# An antibody Fv against an Enterocloster HPr domain

The binder covered a surface made of a helix, neighbouring strands and the C-terminal tail of an HPr domain-containing protein from Enterocloster. Along the helix, aliphatic side chains lay among charged and polar ones.

Target sequence: MIKSAFSASDNQTLYRNQMKLLIQTGCKYSCRVTVDLAGRRFNAKSMMHIGDIKAGDRFELLFDGEDEIRALEEYSRVLETD

Starting Fv: VH: QVQLQESGPGLVKPSETLSLTCTVSGFSVSNYRWHWVRQAPGKGLEWLGVIKKSGKTEYNTPFTSRLTISVDTSKNQFSLKLSSVTAADTAVYYCARNDPFTFDHWGQGTLVTVSS VL: EIVLTQSPDFQSVTPKEKVTITCRASQSVTDMFHWYQQKPDQSPKLLIKHAYALVSGIPSRFSGSGSGTDFTLTINSLEAEDAATYYCQQDNEYPWTFGQGTKLEIK

Structure prediction before any mutation:
Amino acid sequence: MIKSAFSASDNQTLYRNQMKLLIQTGCKYSCRVTVDLAGRRFNAKSMMHIGDIKAGDRFELLFDGEDEIRALEEYSRVLETD
Amino acid sequence: QVQLQESGPGLVKPSETLSLTCTVSGFSVSNYRWHWVRQAPGKGLEWLGVIKKSGKTEYNTPFTSRLTISVDTSKNQFSLKLSSVTAADTAVYYCARNDPFTFDHWGQGTLVTVSS
Amino acid sequence: EIVLTQSPDFQSVTPKEKVTITCRASQSVTDMFHWYQQKPDQSPKLLIKHAYALVSGIPSRFSGSGSGTDFTLTINSLEAEDAATYYCQQDNEYPWTFGQGTKLEIK
Repeated sequence: MIKSAFSASDNQTLYRNQMKLLIQTGCKYSCRVTVDLAGRRFNAKSMMHIGDIKAGDRFELLFDGEDEIRALEEYSRVLETD
Repeated sequence: QVQLQESGPGLVKPSETLSLTCTVSGFSVSNYRWHWVRQAPGKGLEWLGVIKKSGKTEYNTPFTSRLTISVDTSKNQFSLKLSSVTAADTAVYYCARNDPFTFDHWGQGTLVTVSS
Repeated sequence: EIVLTQSPDFQSVTPKEKVTITCRASQSVTDMFHWYQQKPDQSPKLLIKHAYALVSGIPSRFSGSGSGTDFTLTINSLEAEDAATYYCQQDNEYPWTFGQGTKLEIK
């Protein structure tokens, strides 16, 4: 299992694109991808709780599975985790 | 194929500015973070700093007043300037690509000697 | 600043023996921790990323383990070509730092 920190943009257009990419990127990988939002954990591949992440929020993604490193690297590229 | 090549003077006088350029081929310099790392003769690796995709920089603490890293997108290059050099700055200087957590590509390194 | 301390500084080893190199961080770096190999007169080469993930093209005799503050690089059956200096590195926070290096020689 591996994890990394991410930020949702304060810009609404960028934020909406990030949330779309969050789901789309997870669907490429077999590993479990979990959002940790201030201690609450939910499935990143499910639409059910993605709306709980607000513009400007900080959150973590946790990856657990064979392709966890490739998933982490793609998420880091598409969500700009500098 | 990604290739990084350091270039610049091999000899710099004390108190002057050390200036190096890294030429990048195979990828756009705009798409990655770029680092400088140096190694004094017989010593270990020392991280100097990074320029990020945004143009923002981070420098190692001892170098914050002397180091400048910059990008020239038209030439597909990034550069290092280190002012007020002393003999302690004698080292092999490496440029390196960051993607996204590690140094996956390195230049061959260039020795810079600081001497009168 | 996060200090990485490697052990040992130097080791002379017979081919086909197991080699273990350790690296200790002064504070947790989570899994933001990597291993590099540097042969004489060459640039460093990435071996292992995220403490345990072997880079494509690196022989399976290399392995990494650990998380947080204590990390280990293992070479299970040393080959002559493994004579090099090995560095640990963290990217958990700026400034990024390297360990002081471990030099392996083949006897």

Binder residues are marked VH or VL, and all others belong to the target. Numbering runs sequentially along each chain and follows no antibody scheme. Every structure, and every gain, loss or neutral effect, was computed rather than measured.

## VH CDR3 and the VL loops around the helix

The starting Fv served as the first running best. The first mutant combined VH P100->K with VL H50->L. The proline had rested against E73 and S76, and the histidine against I2 and I69. The mutant was predicted to be less able to bind. It had no reliably modelled pose, so its new contacts were unknown and neither edit could be singled out.

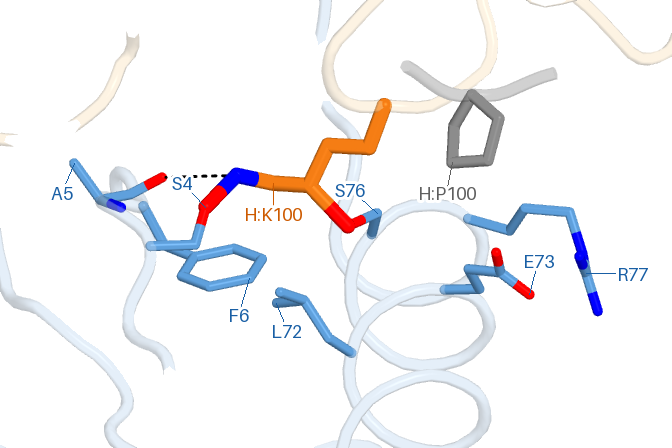
VH P100->K near E73, S76 and R77, with the old side chain gray, the new one orange and target residues blue. These views use one predicted model apiece and draw its polar contacts as dashes; the text counts only contacts that most of the models share.

VH R33->E changed a residue without a steady partner, while VH F101->G removed a ring lying against L72, E73 and S76. Predicted binding deteriorated versus the running best, and the pose was uncertain. Glycine may have left a gap, or glutamate may have been repelled by nearby target acids.

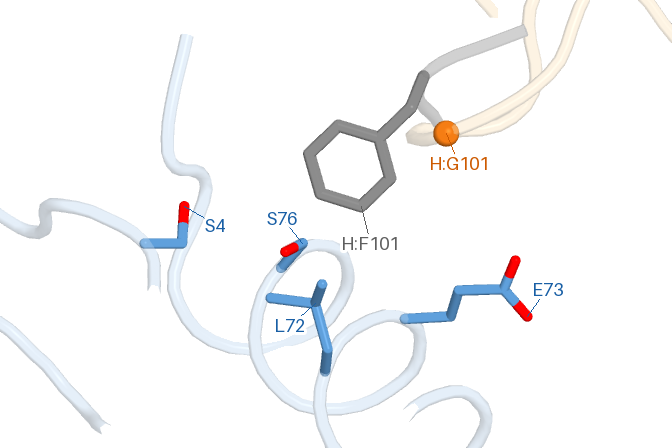
VH F101->G, overlaid on the earlier pose beside L72, E73 and S76.

VL M32->Q came with VL Y52->M. The original methionine had only grazed K3 and S4, whereas the tyrosine had hydrogen-bonded to E68 and leaned on I69. The model suggested lower affinity than before and offered no dependable complex. Losing the tyrosine hydroxyl was one plausible cause.

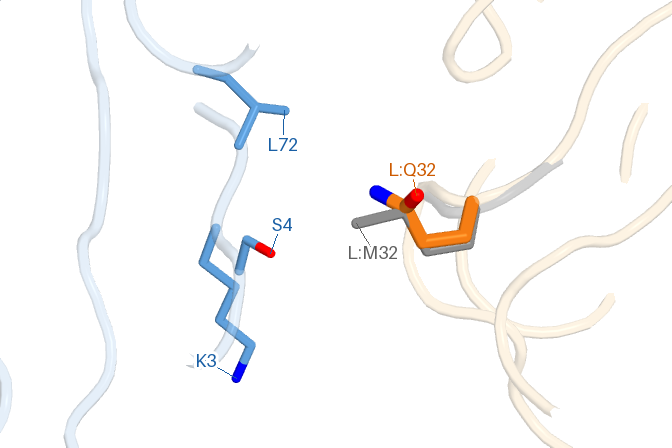
VL M32->Q, superimposed on the earlier pose near K3, S4 and L72.

VL Y52->K and VL A53->L replaced two neighbours that both touched I69. Together they were predicted to weaken binding. The geometry was unresolved, but lysine may have been a poor substitute for an aromatic face, or leucine too bulky for the alanine's space.

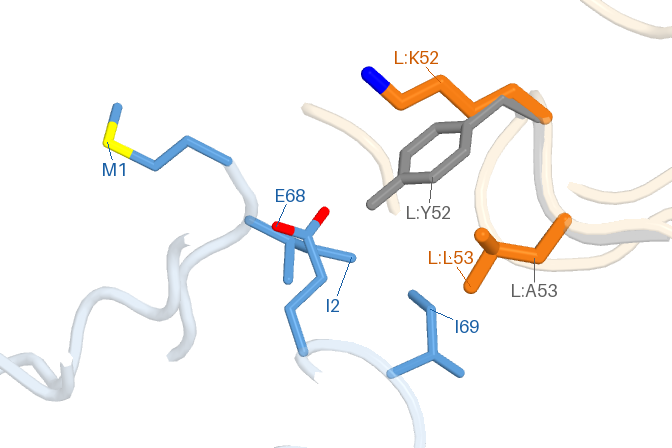
VL Y52->K and VL A53->L on the earlier pose, with I2, E68 and I69.

VH D99->Y removed a salt bridge to R77, and VH P100->N replaced the proline against E73 and S76. The expected effect was weaker binding. No trustworthy pose emerged, though losing a charge pair and loosening the loop could each have contributed.

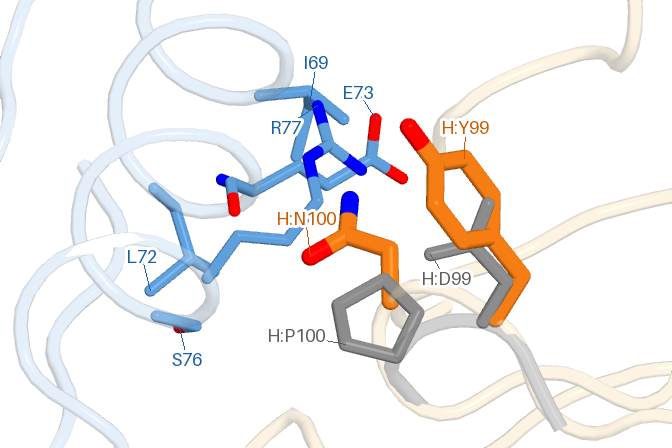
VH D99->Y and VH P100->N, overlaid on the earlier pose near E73, S76 and R77.

VH P100->S changed the same proline, this time with VL M32->D at the faint contact with K3 and S4. This mutant was predicted to bind less well and could not be placed with confidence. All three replacements of the proline had fared poorly, suggesting a use for its rigid ring, although each had a companion edit.

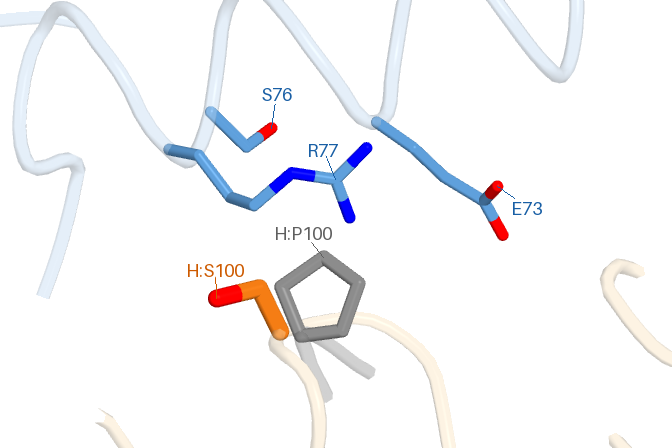
VH P100->S on the earlier pose, beside E73, S76 and R77.

VH F101->L put a smaller hydrophobe where the ring had met L72, E73 and S76, and VL E93->D shortened a side chain with no lasting target contact. Computed binding fell below that of the running best. With the pose unsettled, no contacts explained the cost of these conservative edits.

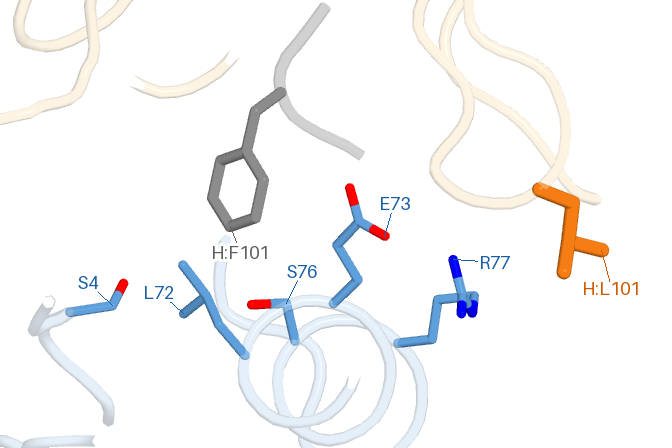
VH F101->L, superimposed on the earlier pose near L72, E73 and S76.

## The N-terminal strand and the C-terminal tail

VL M32->R, made alone in the still unchanged starting Fv, replaced the methionine that brushed K3 and S4. The model suggested far higher affinity than before, and this mutant became the running best. The arginine lay against S4, hydrogen-bonded to the backbone of A5 and formed a salt bridge with E80. Elsewhere, VH R33 gained a hydrogen bond to the backbone of D82, and the backbones of VH K53 and VH S54 also bonded to that residue. Arginine's length and its charged, hydrogen-donating tip probably let it reach both strand and tail, which may have helped seat VH.

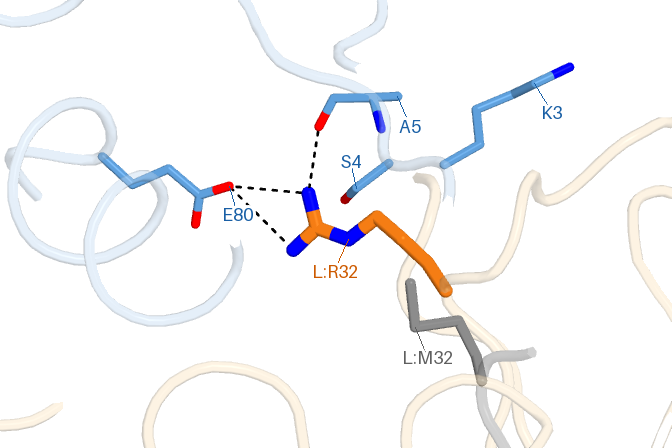
VL M32->R with K3, S4, A5 and E80.

VL R32->N replaced that arginine at S4, A5 and E80, while VL K49->R altered a framework lysine paired with E73. These edits were predicted to weaken binding greatly, and they left no credible pose. Asparagine was probably too short, besides being uncharged, to do the arginine's work, though the framework edit may also have mattered.

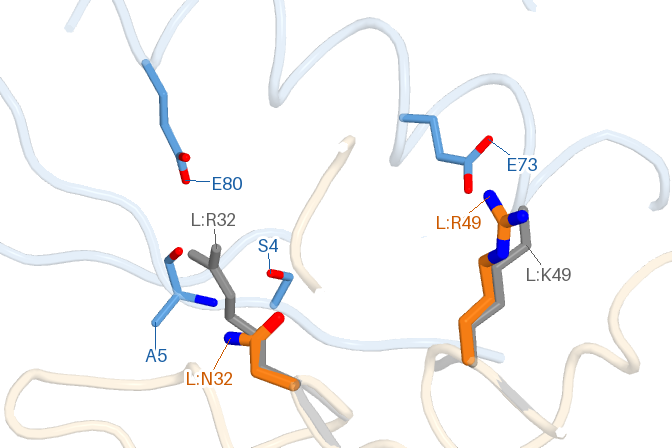
VL R32->N and VL K49->R on the earlier pose, with S4, A5, E73 and E80.

VH R33->L was paired with VH S54->N. In the running best, this arginine formed a salt bridge with E80, and both residues hydrogen-bonded to D82. The expected effect was much weaker binding. New contacts could not be assigned, but leucine offered neither charge nor a side-chain donor, so the hold on the acidic tail may have suffered.

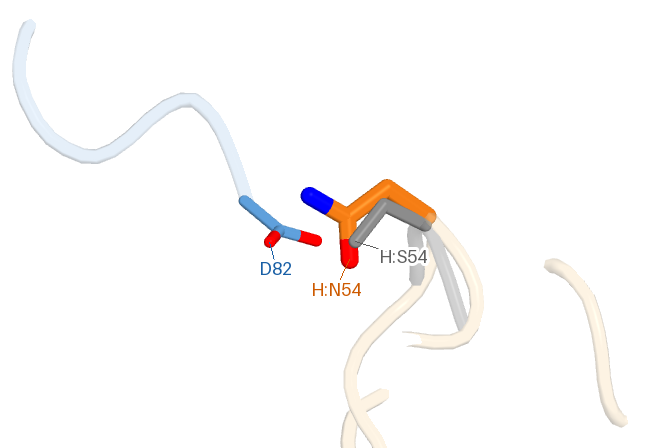
VH S54->N, overlaid on the earlier pose beside D82.

VL R32->S, again with VL K49->R, changed the residues engaging S4, A5, E80 and E73. The mutant was predicted to be far less able to bind, and its placement was uncertain. Serine presumably lacked the necessary reach, as asparagine had, but the shared framework edit prevented a clean attribution.

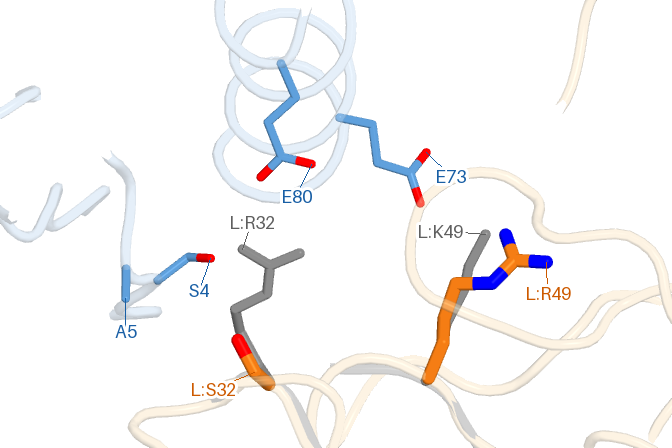
VL R32->S and VL K49->R on the earlier pose, near S4, A5, E73 and E80.

VH K53->R changed a residue touching D82, and VL D31->S one that lay against I2 and hydrogen-bonded to the backbone of K3. Predicted binding held about steady versus the running best, and neither edit was carried forward. The arginine still touched D82 but now bonded to the backbone of E80, while the serine reproduced the aspartate's contacts. Main-chain pairing probably made VL position 31 tolerant of substitution.

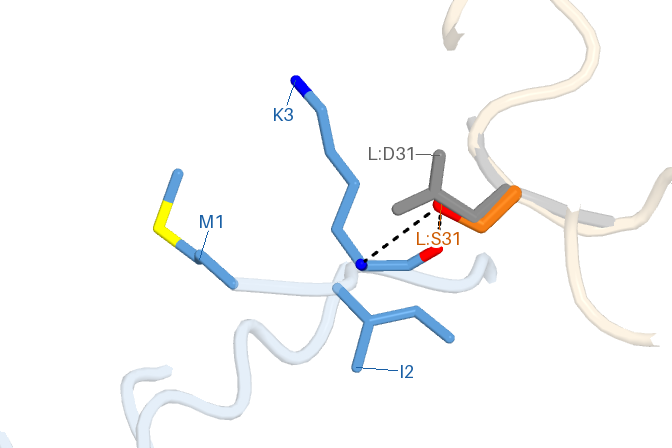
VL D31->S with M1, I2 and K3.

## The CDR3 loops and VL CDR1 across helix and strands

VH F101->L, at the contact with L72, E73 and S76, was next combined with VL N92->D, at a residue whose backbone hydrogen-bonded to R58. The model suggested higher affinity, and both edits entered the running best. The aspartate kept the backbone bond and added a salt bridge to R58, while the leucine retained L72 and S76. VL T30 gained contact with A5 and VH R33 settled against E80, although VH hydrogen bonds to D82 were lost. Since the leucine had earlier appeared in a poorer mutant, the new charge pair seemed the likelier contributor, but neither edit was tested alone.

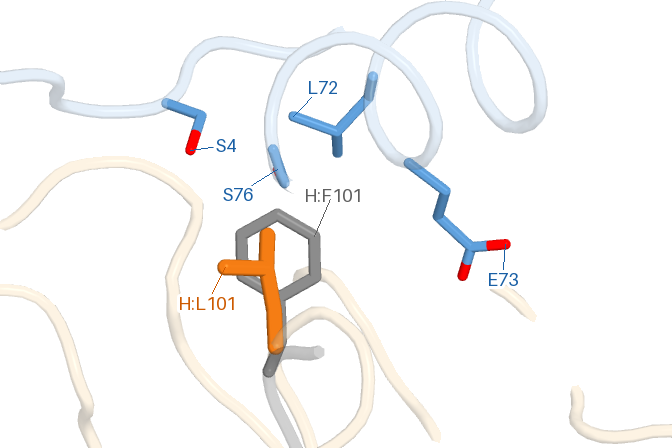
VH F101->L with S4, L72, E73 and S76.

VH N98->Q lengthened a residue with no stable target contact, and VL D31->H replaced the aspartate beside I2 and the K3 backbone. The pair was predicted to strengthen binding and was carried forward. The histidine preserved the hydrogen bonds and lay against K3 as well as I2, whereas the glutamine still had no steady partner. VH K52 gained a salt bridge to D82 and VH S54 rested against that residue, while VH L101 lost L72 and VL T30 lost its hydrogen bond to A5. Broader packing by the imidazole ring may have helped, as may an indirect effect of the glutamine.

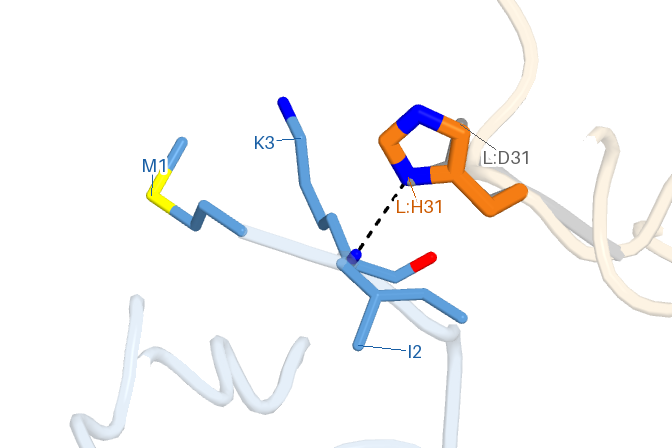
VL D31->H with M1, I2 and K3.

VH D99->L removed the acid paired with R77, and VL R32->E reversed the charge of the residue now contacting S4 and A5. The expected effect was far weaker binding. The leucine found no steady partner, and the glutamate made only a hydrogen bond to S4. VH P100 lost contact with S76 and R77, and VH K52 lost its salt bridge to D82, although VH S54 gained a hydrogen bond there. Disturbing helix and strand contacts together probably accounted for the large decline.

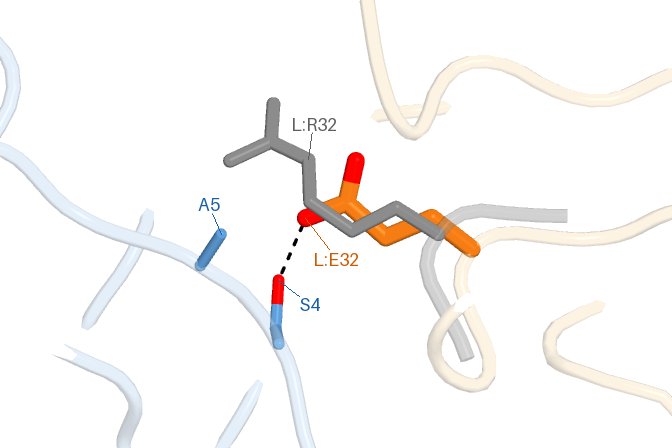
VL R32->E with S4 and A5.

## The whole interface

The best design overall carried VH N98->Q, VH F101->L, VL D31->H, VL M32->R and VL N92->D. It was predicted to bind far better than the starting Fv, and its interface was modelled with confidence.

Final Fv: VH: QVQLQESGPGLVKPSETLSLTCTVSGFSVSNYRWHWVRQAPGKGLEWLGVIKKSGKTEYNTPFTSRLTISVDTSKNQFSLKLSSVTAADTAVYYCARQDPLTFDHWGQGTLVTVSS VL: EIVLTQSPDFQSVTPKEKVTITCRASQSVTHRFHWYQQKPDQSPKLLIKHAYALVSGIPSRFSGSGSGTDFTLTINSLEAEDAATYYCQQDDEYPWTFGQGTKLEIK

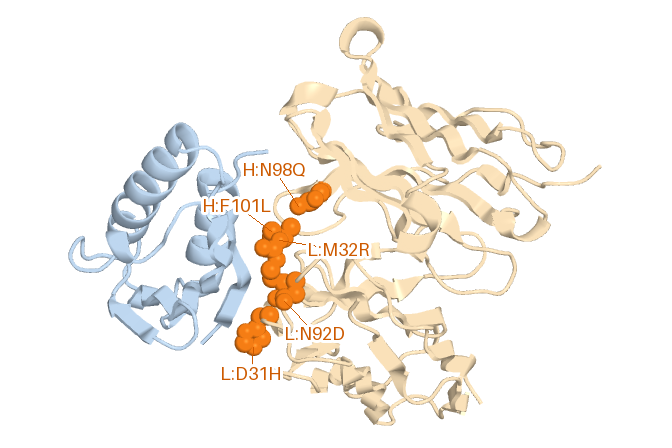
The final complex, with the target pale blue, the binder pale orange and side chains that differ from the start as orange spheres.

The predictions most clearly favored arginine at VL 32, reaching S4 and the backbone of A5. It was the only edit tested alone, although its initial salt bridge to E80 did not persist. Beside it, VL 31 paired with the K3 backbone whether it was aspartate, serine or histidine, with histidine adding packing.

The favored design also matched the target's charges: VH D99 with R77, VL D92 with R58, VL K49 with E73, and VH R33, VH K52, VH K53 and VH K56 with the acidic tail at E80 and D82. It covered the helix with VH P100, a hydrophobic side chain at VH 101, the rings of VL H50 and VL Y52, and the small VL A53.

On the evidence of paired edits, the predictions disfavored short or acidic side chains at VL 32, removing the charges that faced R77 and the tail, and giving up the proline or the VL rings along the helix.